Mutating a minibinder against a START domain protein

The target is START domain-containing protein 10 from Brachionus.

Target sequence: MLNLGEVRLPTDKDYENIRELCESDQGWTIDFTKNNLKIWTKQNELSPFKMIRAWAEFSDVSATVIYNVIQDDEYRRHWDTKLDSCHDICYITPCSNIGYYAIKSPKPFKNRDFVTQQCWLDLGPNKDKILFNHSVNHAKCPPKKGYVRGLSFITATVIKPTSPKSCILYYVTQSDPGGSFPVWVVNSATRVFAPKFMKKIYKASLKYEKWKAKHNPGFMPWVNPDQFSVARIDWNDIQPLDLGQFKKNQIDESQIAENQVQENDADDD

Starting binder sequence: MSKKDKEKDEEIVKKSFDVFERFLASSDFNDELPIELLEELLEDLEEIVKEIKKEGYSIAEIALLFLIEEVKEEIEEDKEDE

In silico complex, binder last:
Amino acid sequence: MLNLGEVRLPTDKDYENIRELCESDQGWTIDFTKNNLKIWTKQNELSPFKMIRAWAEFSDVSATVIYNVIQDDEYRRHWDTKLDSCHDICYITPCSNIGYYAIKSPKPFKNRDFVTQQCWLDLGPNKDKILFNHSVNHAKCPPKKGYVRGLSFITATVIKPTSPKSCILYYVTQSDPGGSFPVWVVNSATRVFAPKFMKKIYKASLKYEKWKAKHNPGFMPWVNPDQFSVARIDWNDIQPLDLGQFKKNQIDESQIAENQVQENDADDD
Amino acid sequence: MSKKDKEKDEEIVKKSFDVFERFLASSDFNDELPIELLEELLEDLEEIVKEIKKEGYSIAEIALLFLIEEVKEEIEEDKEDE
């Protein structure tokens, strides 16, 4: 798989490694199982923040609809209640770009933002769809005031059709929110986030085709790359990713002072 | 604040996350969560925050405020799906 800060063309092996991460049982601990929803956690040596994996079975939504719901940034603003903003920075290939996204945080925490290389692969009608991202550093999108730059070690989705109108969705994420978030808080919150996220995607998917028909129905840049609105990558803009601040998350959390969790008011300018 | 007080507050918060996670897992995707039970959970969480807040600012208070926002969001989303 691609390393943190690395920007390159994804290979077939990269996509196979994502599939293995989603589908392998090795190293995963089951947290709960319900009829159509499963959640696992995994601790690895990359971070004290746990990796979360979710699996959901959708008996009445096609893989293509789920894929479009995840990819359509305009629609995402309607269903992803944590989204603060997002935009593309540059494209790399018809199936890869560098993007920016920001997520809302409750006070006293600042909102978090991420700059990631995003990669996607649609193997065709009634075939698997694979998406993933990881954090990179782009010179024209440096950390900005009012936000804490987070780190996505990996965020991945595998969508497996089970019929023309049904599918399985895998979702895997491991992220460091940066700043003063204690590890046990993030790990607890992520266990709540994952099942809510899967339900939000499902509910949004039931409404997508009707919504899309009324909202720029021919605009699907992830299918039609001529519709990209950003320039191709300038490789001189790719900078090394500084990981020094994220190693601090291995500090004993019981020693964090109360003022260290107060991250400035959200209305500070 | 003593180490035992911090550990007690953290354990209450972790259990509170476990309760809400179980609410989320208690129904199929097609079923709506019972709004009345979510509102009862929200009231319970808000009372817990008041108790922790009297002991001063803590990581436990901040974590509960985060959980409260997640519960409120779930209530609002379930109302909008009607």

Every structure and outcome described here is a computed prediction, and none has been checked by experiment.

Q: In the binder's first helix, K14 rests on target W184, while E21 lies against target F32 and forms a salt bridge with target R191. What does K14R/E21K do?

A: The ranking is essentially unchanged, and the parent sequence is kept. R14 has no steady partner, and binder A63 also loses touch with target W184. K21 pairs with target D31 but sits near the like charge of target R191, so gains and losses may cancel.

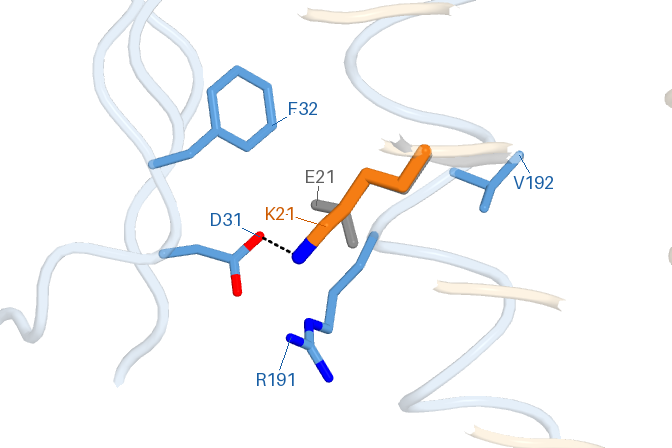
E21K beside target D31, F32 and R191, with the old side chain gray, the new one orange and target residues blue. Here and below, any dashes link polar atoms that lie close in one sampled model; a bond that most other predictions lack is treated as absent in the text.

Q: Binder E10, in the first helix, touches target W184. E73, in the third, hydrogen-bonds to target T81 and pairs with target K82, K196 and K200. What if E10D/E73D shortens both?

A: The calculation strongly disfavors this variant and cannot place it reliably. Aspartate keeps the charge but may not reach the lysines, though either mutation could be responsible.

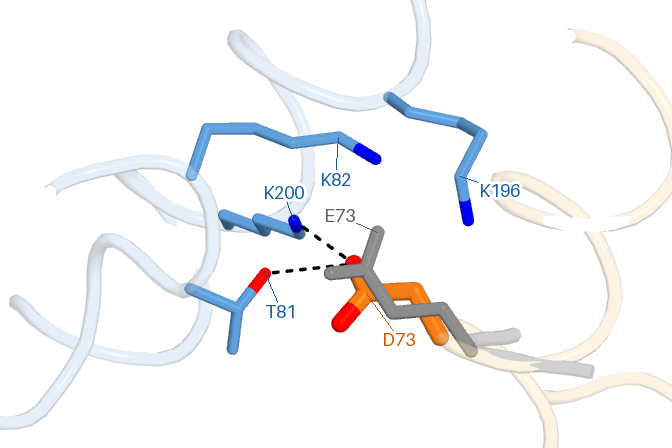
E73D among target T81, K82, K196 and K200.

Q: On the binder's first helix, V13 meets target W184 and A25 meets target F32. How does V13L/A25R fare?

A: It ranks far lower, with no dependable bound structure. Both side chains grow, so crowding against either aromatic ring is a possible cause.

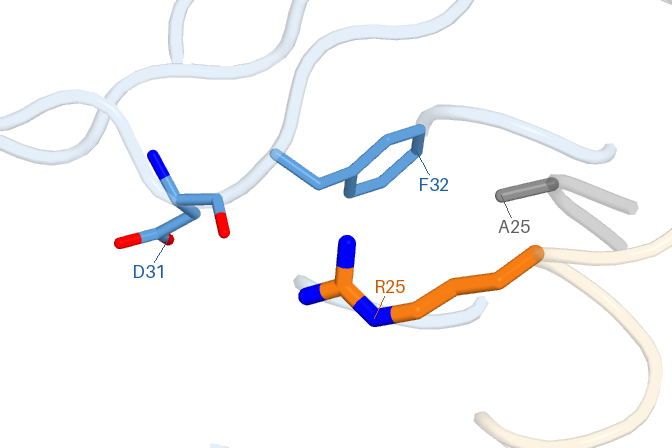
A25R near target D31 and F32, with the variant overlaid on the parent's pose.

Q: E21D/F66A shortens the binder's partner for target R191 and removes a third-helix ring that lies on target P106 and A189. What follows?

A: The variant is a much poorer predicted binder, and its position on the target is uncertain. Alanine would leave much of that nonpolar patch uncovered, and aspartate may meet the arginine less easily.

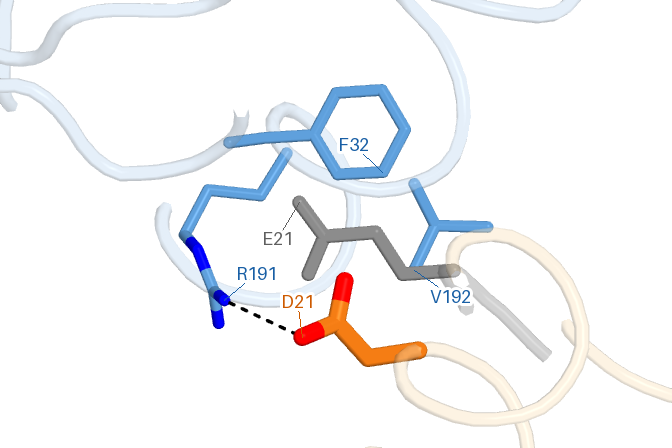
E21D with target F32, R191 and V192.

Q: Binder F66 covers target P106 and A189, and nearby E70 forms salt bridges with target K82 and K196. What is the effect of F66K/E70Q?

A: The pair is expected to hurt badly, and no clear binding arrangement emerges. Trading a ring for a positive charge while removing an acid probably suits neither the nonpolar patch nor the lysines beside it.

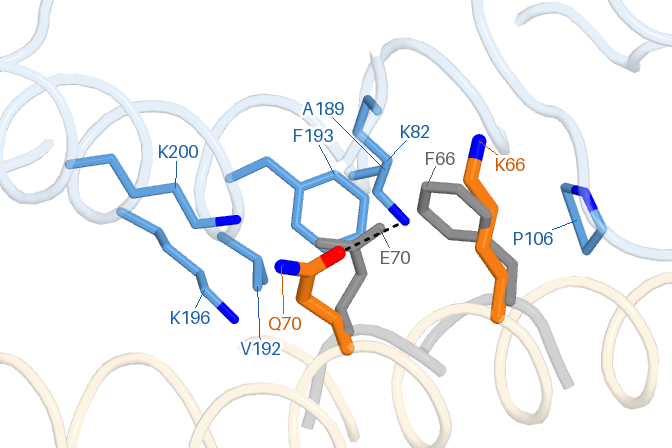
F66K and E70Q with target K82, P106, A189 and K196.

Q: What happens when E10I/E70W puts hydrophobic side chains in place of binder E10, which touches target W184, and binder E70, which pairs with target K82 and K196?

A: The ranking drops sharply, and the modelled complex is too uncertain to read. Tryptophan at binder position 70 cannot form salt bridges and adds bulk, a plausible cause that cannot be separated from E10I.

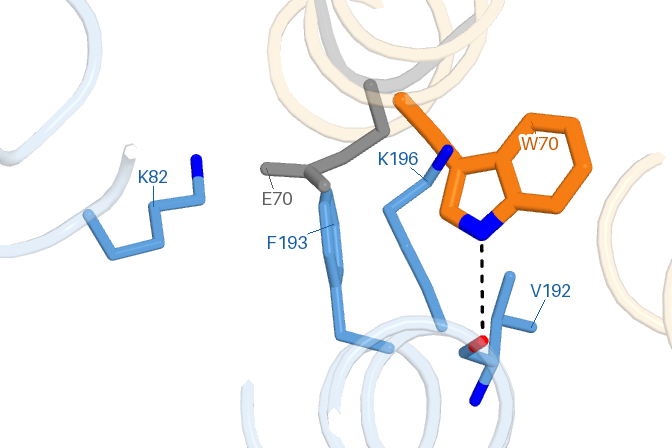
E70W near target K82, V192, F193 and K196.

Q: Binder F17, in the first helix, lies across target S188, A189 and V192, and E77, in the third, pairs with target K200. Where does F17K/E77R rank?

A: It falls far below the parent sequence and finds no convincing placement. Likely reasons are the cost of burying K17 on a largely nonpolar surface and repulsion between R77 and target K200.

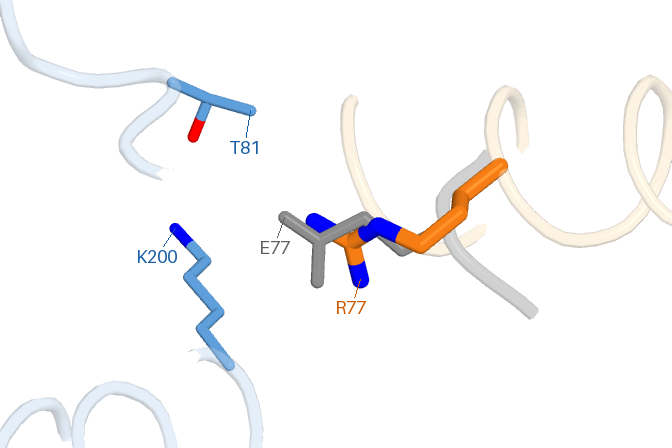
E77R beside target T81 and K200.

Q: F20E/A25D adds acids to the binder's first helix, where F20 touches target V192 and K196 and A25 touches target F32. How does the calculation respond?

A: It heavily disfavors the variant, leaving the binding geometry unresolved. Although a target lysine is close, these positions seem to supply nonpolar contact that acids replace poorly.

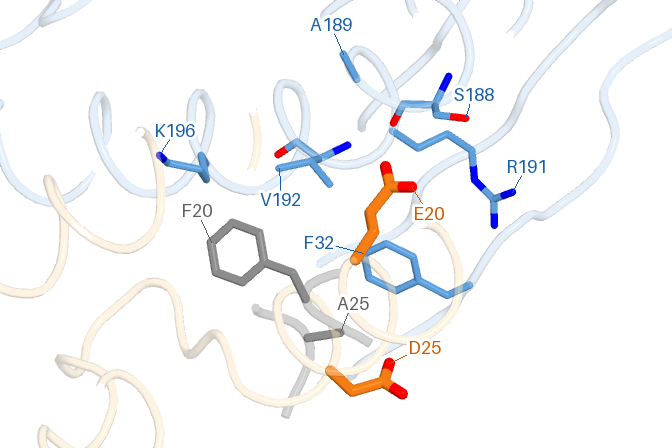
F20E and A25D overlaid on the parent's pose, near target F32, V192 and K196.

Q: E32P/Y57F alters binder loops, where E32 has no steady target contact and Y57 only grazes target E258. What comes of it?

A: This variant ranks higher and becomes the parent sequence. P32 still has no steady partner, and F57 just brushes target A257. Binder D81 gains packing against target K203, while binder I62 loses contact with target V261. These shifts do not clearly explain the gain; proline may stiffen its loop, but neither mutation is tested alone.

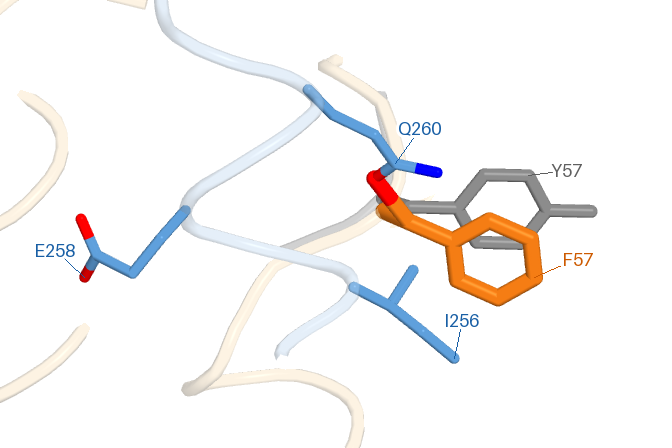
Y57F near target I256, E258 and Q260.

Q: Binder E10 and V13 both lean on target W184. What does enlarging them with E10Y/V13I do?

A: The result is a poorer predicted binder, and it is set aside. Both new residues still touch the tryptophan, and Y10 adds a hydrogen bond to target E258, so the contacts offer no obvious reason for the decline.

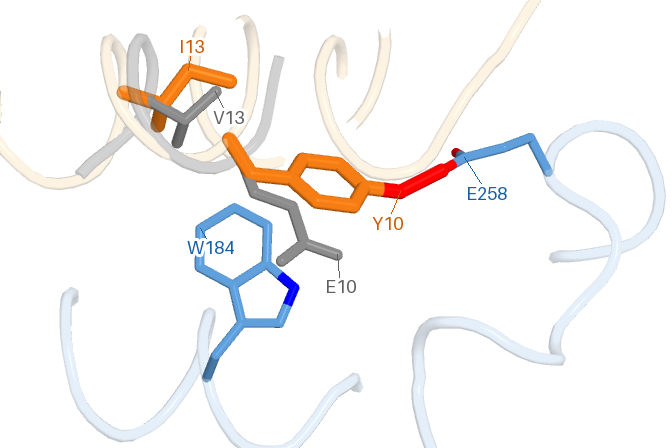
E10Y and V13I with target W184 and E258.

Q: Binder F17 spans target S188, A189 and V192, while F29 reaches from a binder loop into a pocket of target N36, L37, A56, F58, M198, K199 and Y202. How does F17L/F29L turn out?

A: It is expected to hurt greatly, and the model gives no trustworthy complex. Leucine is still hydrophobic, but it is smaller and lacks a flat ring, so it may fill one or both sites incompletely.

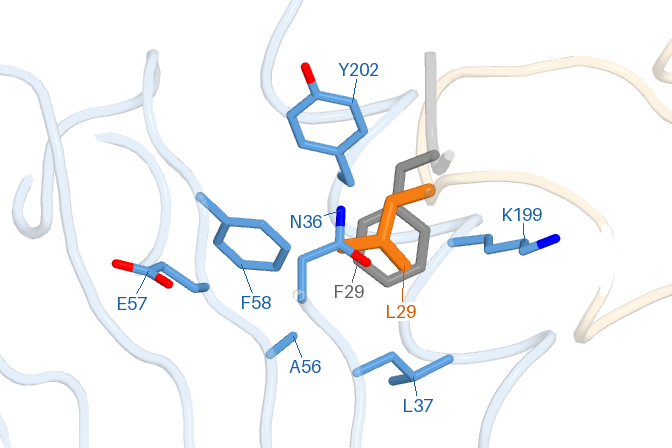
F29L among target N36, L37, A56, F58, K199 and Y202.

Q: Binder L24, in the first helix, nestles against target V192, P195 and K196, while E69, in the third, has no steady partner. How does L24Q/E69W compare with the parent sequence?

A: It ranks much lower. Q24 stays against target V192 and P195 and hydrogen-bonds to the V192 backbone, while W69 reaches target K82, K104, S105 and P106. Binder E73 gains a salt bridge to target K82, but binder D18 loses target R191 and binder N30 loses target Y202. Those losses, and a polar amide in a nonpolar site, may outweigh the added contact.

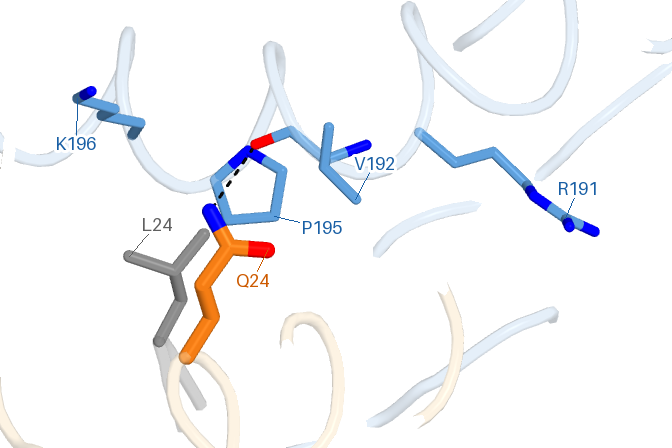
L24Q with target R191, V192, P195 and K196.

Q: Binder F17 and F20 both touch target V192, with F17 also on target S188 and A189 and F20 on target K196. What is predicted for F17L/F20Y?

A: The calculation disfavors it by a wide margin and settles on no reliable placement. Both variants containing F17L fall steeply, which suggests that this ring matters, although the added hydroxyl of Y20 could also be costly to bury.

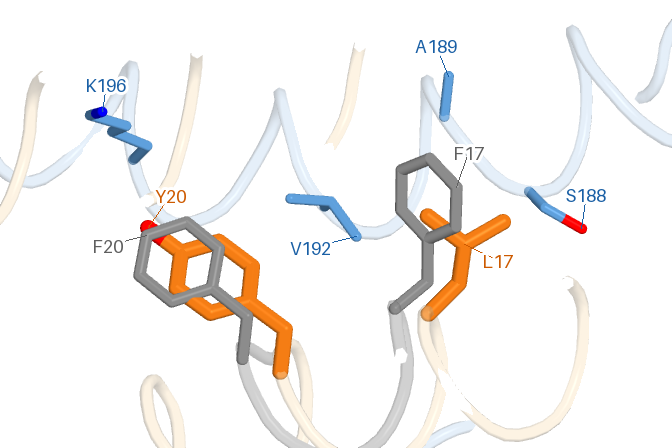
F17L and F20Y beside target S188, A189, V192 and K196.

Q: Binder K6, early in the first helix, has no lasting target contact, and binder F29 occupies the pocket by target F58 and Y202. What does K6D/F29Y change?

A: The variant ranks about level with the parent sequence, which is retained. D6 skims target N259. Y29 stays in the pocket and hydrogen-bonds to the backbone of target E57, but no longer lies against target L37, A56 or M198. Binder N30 loses its hydrogen bond to target Y202, and binder E77 its salt bridge to target K200. The new bond may roughly offset these losses.

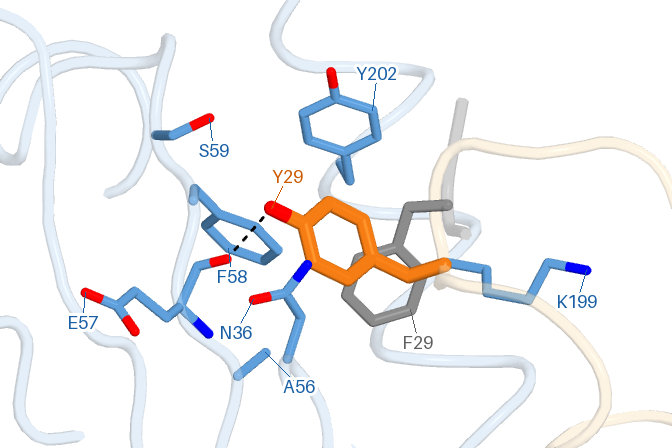
F29Y among target N36, E57, F58, K199 and Y202.

Q: Binder E21 pairs with target R191, and binder E70 with target K82 and K196. Where does E21D/E70L land?

A: Far lower, and without a bound structure clear enough to interpret. Leucine cannot pair with the lysines, and every variant that replaces E70 ranks poorly, so this acid is probably important. The shorter D21 may share the blame.

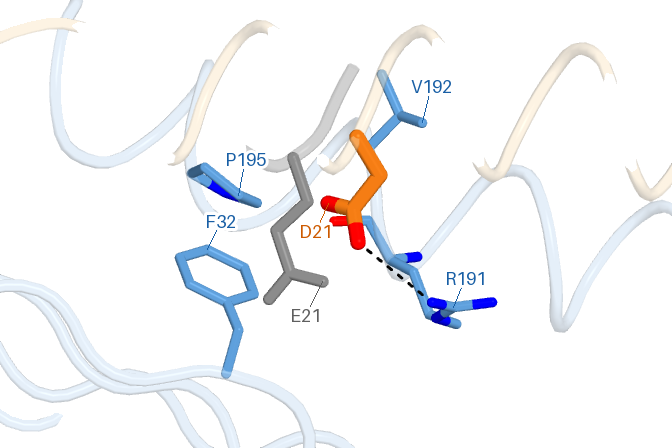
E21D near target F32, R191, V192 and P195.

Q: Binder F20 rests on target V192 and K196, whereas L65, in the third helix, makes no consistent target contact. How does F20E/L65V fare?

A: It is a much poorer predicted binder, and how it would sit on the target is unclear. As with F20E/A25D, an acid against target V192 is a likely problem. Valine also suits helices less well than leucine and might unsettle the binder itself.

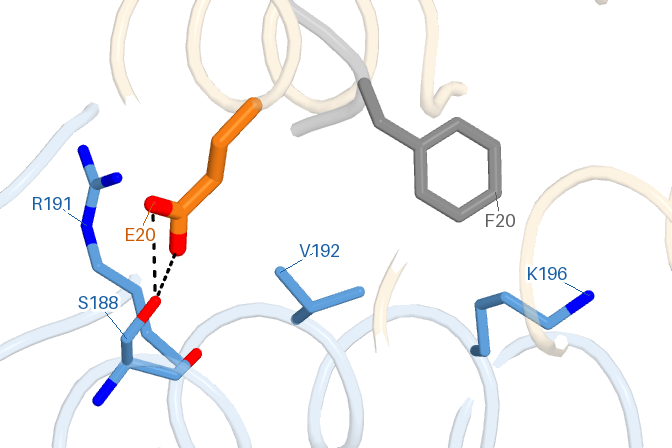
F20E with target S188, R191, V192 and K196.

Q: Binder E21 lies against target F32 and forms a salt bridge with target R191, while S58, in a binder loop, has no regular partner. What does E21Q/S58N do?

A: The calculation strongly favors this variant, and it becomes the parent sequence. Q21 still lies against target F32 and R191, and now hydrogen-bonds to target D31 and to both the side chain and backbone of R191. N58 has no steady contact. Binder E10 gains a hydrogen bond to target W184, while binder D81 loses its packing on target K203. A neutral amide can both donate and accept hydrogen bonds, so it may suit a site between an acid and a base better than either charge does. Still, Q21 is not tested apart from N58.

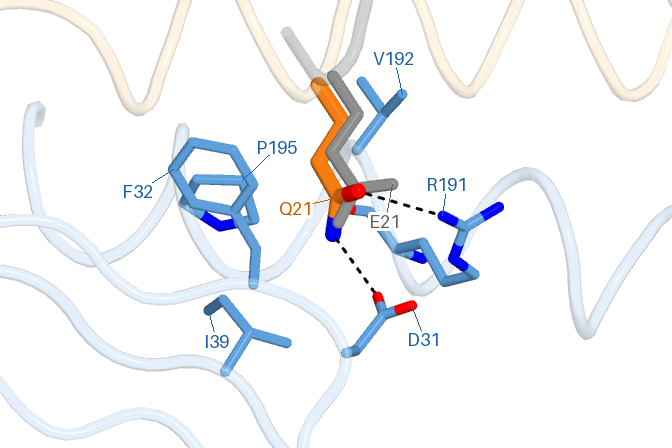
E21Q among target D31, F32, I39 and R191.

The best design overall carries E21Q/E32P/Y57F/S58N. It ranks far above the starting sequence, and its interface is predicted with confidence.

Final binder sequence: MSKKDKEKDEEIVKKSFDVFQRFLASSDFNDPLPIELLEELLEDLEEIVKEIKKEGFNIAEIALLFLIEEVKEEIEEDKEDE

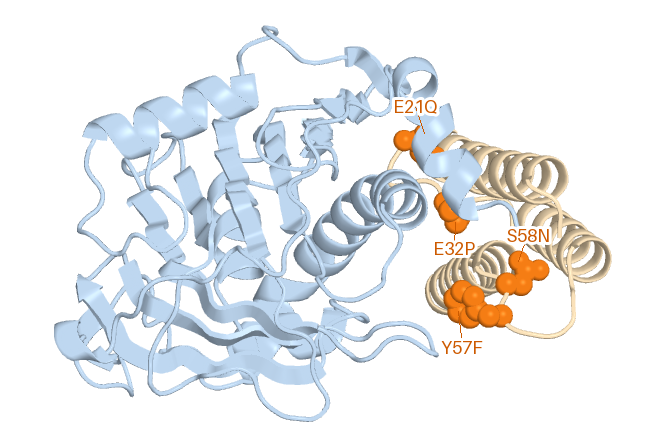
The whole final complex, with the target pale blue, the binder pale orange and the side chains that differ from the start as orange spheres.

Against this target, the predictions favor a hydrophobic binder face along the target helix that runs from W184 to K203. Binder F17, F20 and L24 gather around target V192, F66 covers target P106 and A189, and I59 and A63 meet target V185. Binder position 29 appears to want an aromatic ring for the pocket by target F58 and Y202, with tyrosine tolerated.

Beside that face, the predictions favor acids on the binder's third helix. E70 and E73 pair with target K82 and K196, while E74, E77, D78 and D81 continue the pattern along target K199, K200 and K203. At binder position 21, the favored design uses glutamine to link target D31 and R191.

Because the mutations come in pairs, single-position lessons remain inferences. The predictions argue against smaller or charged replacements for binder F17, F20 and F66, a polar residue at 24, and removing, shortening or reversing the acids at 70, 73 and 77. They also favor keeping binder E10 and the compact V13 against target W184, and the small A25 against target F32.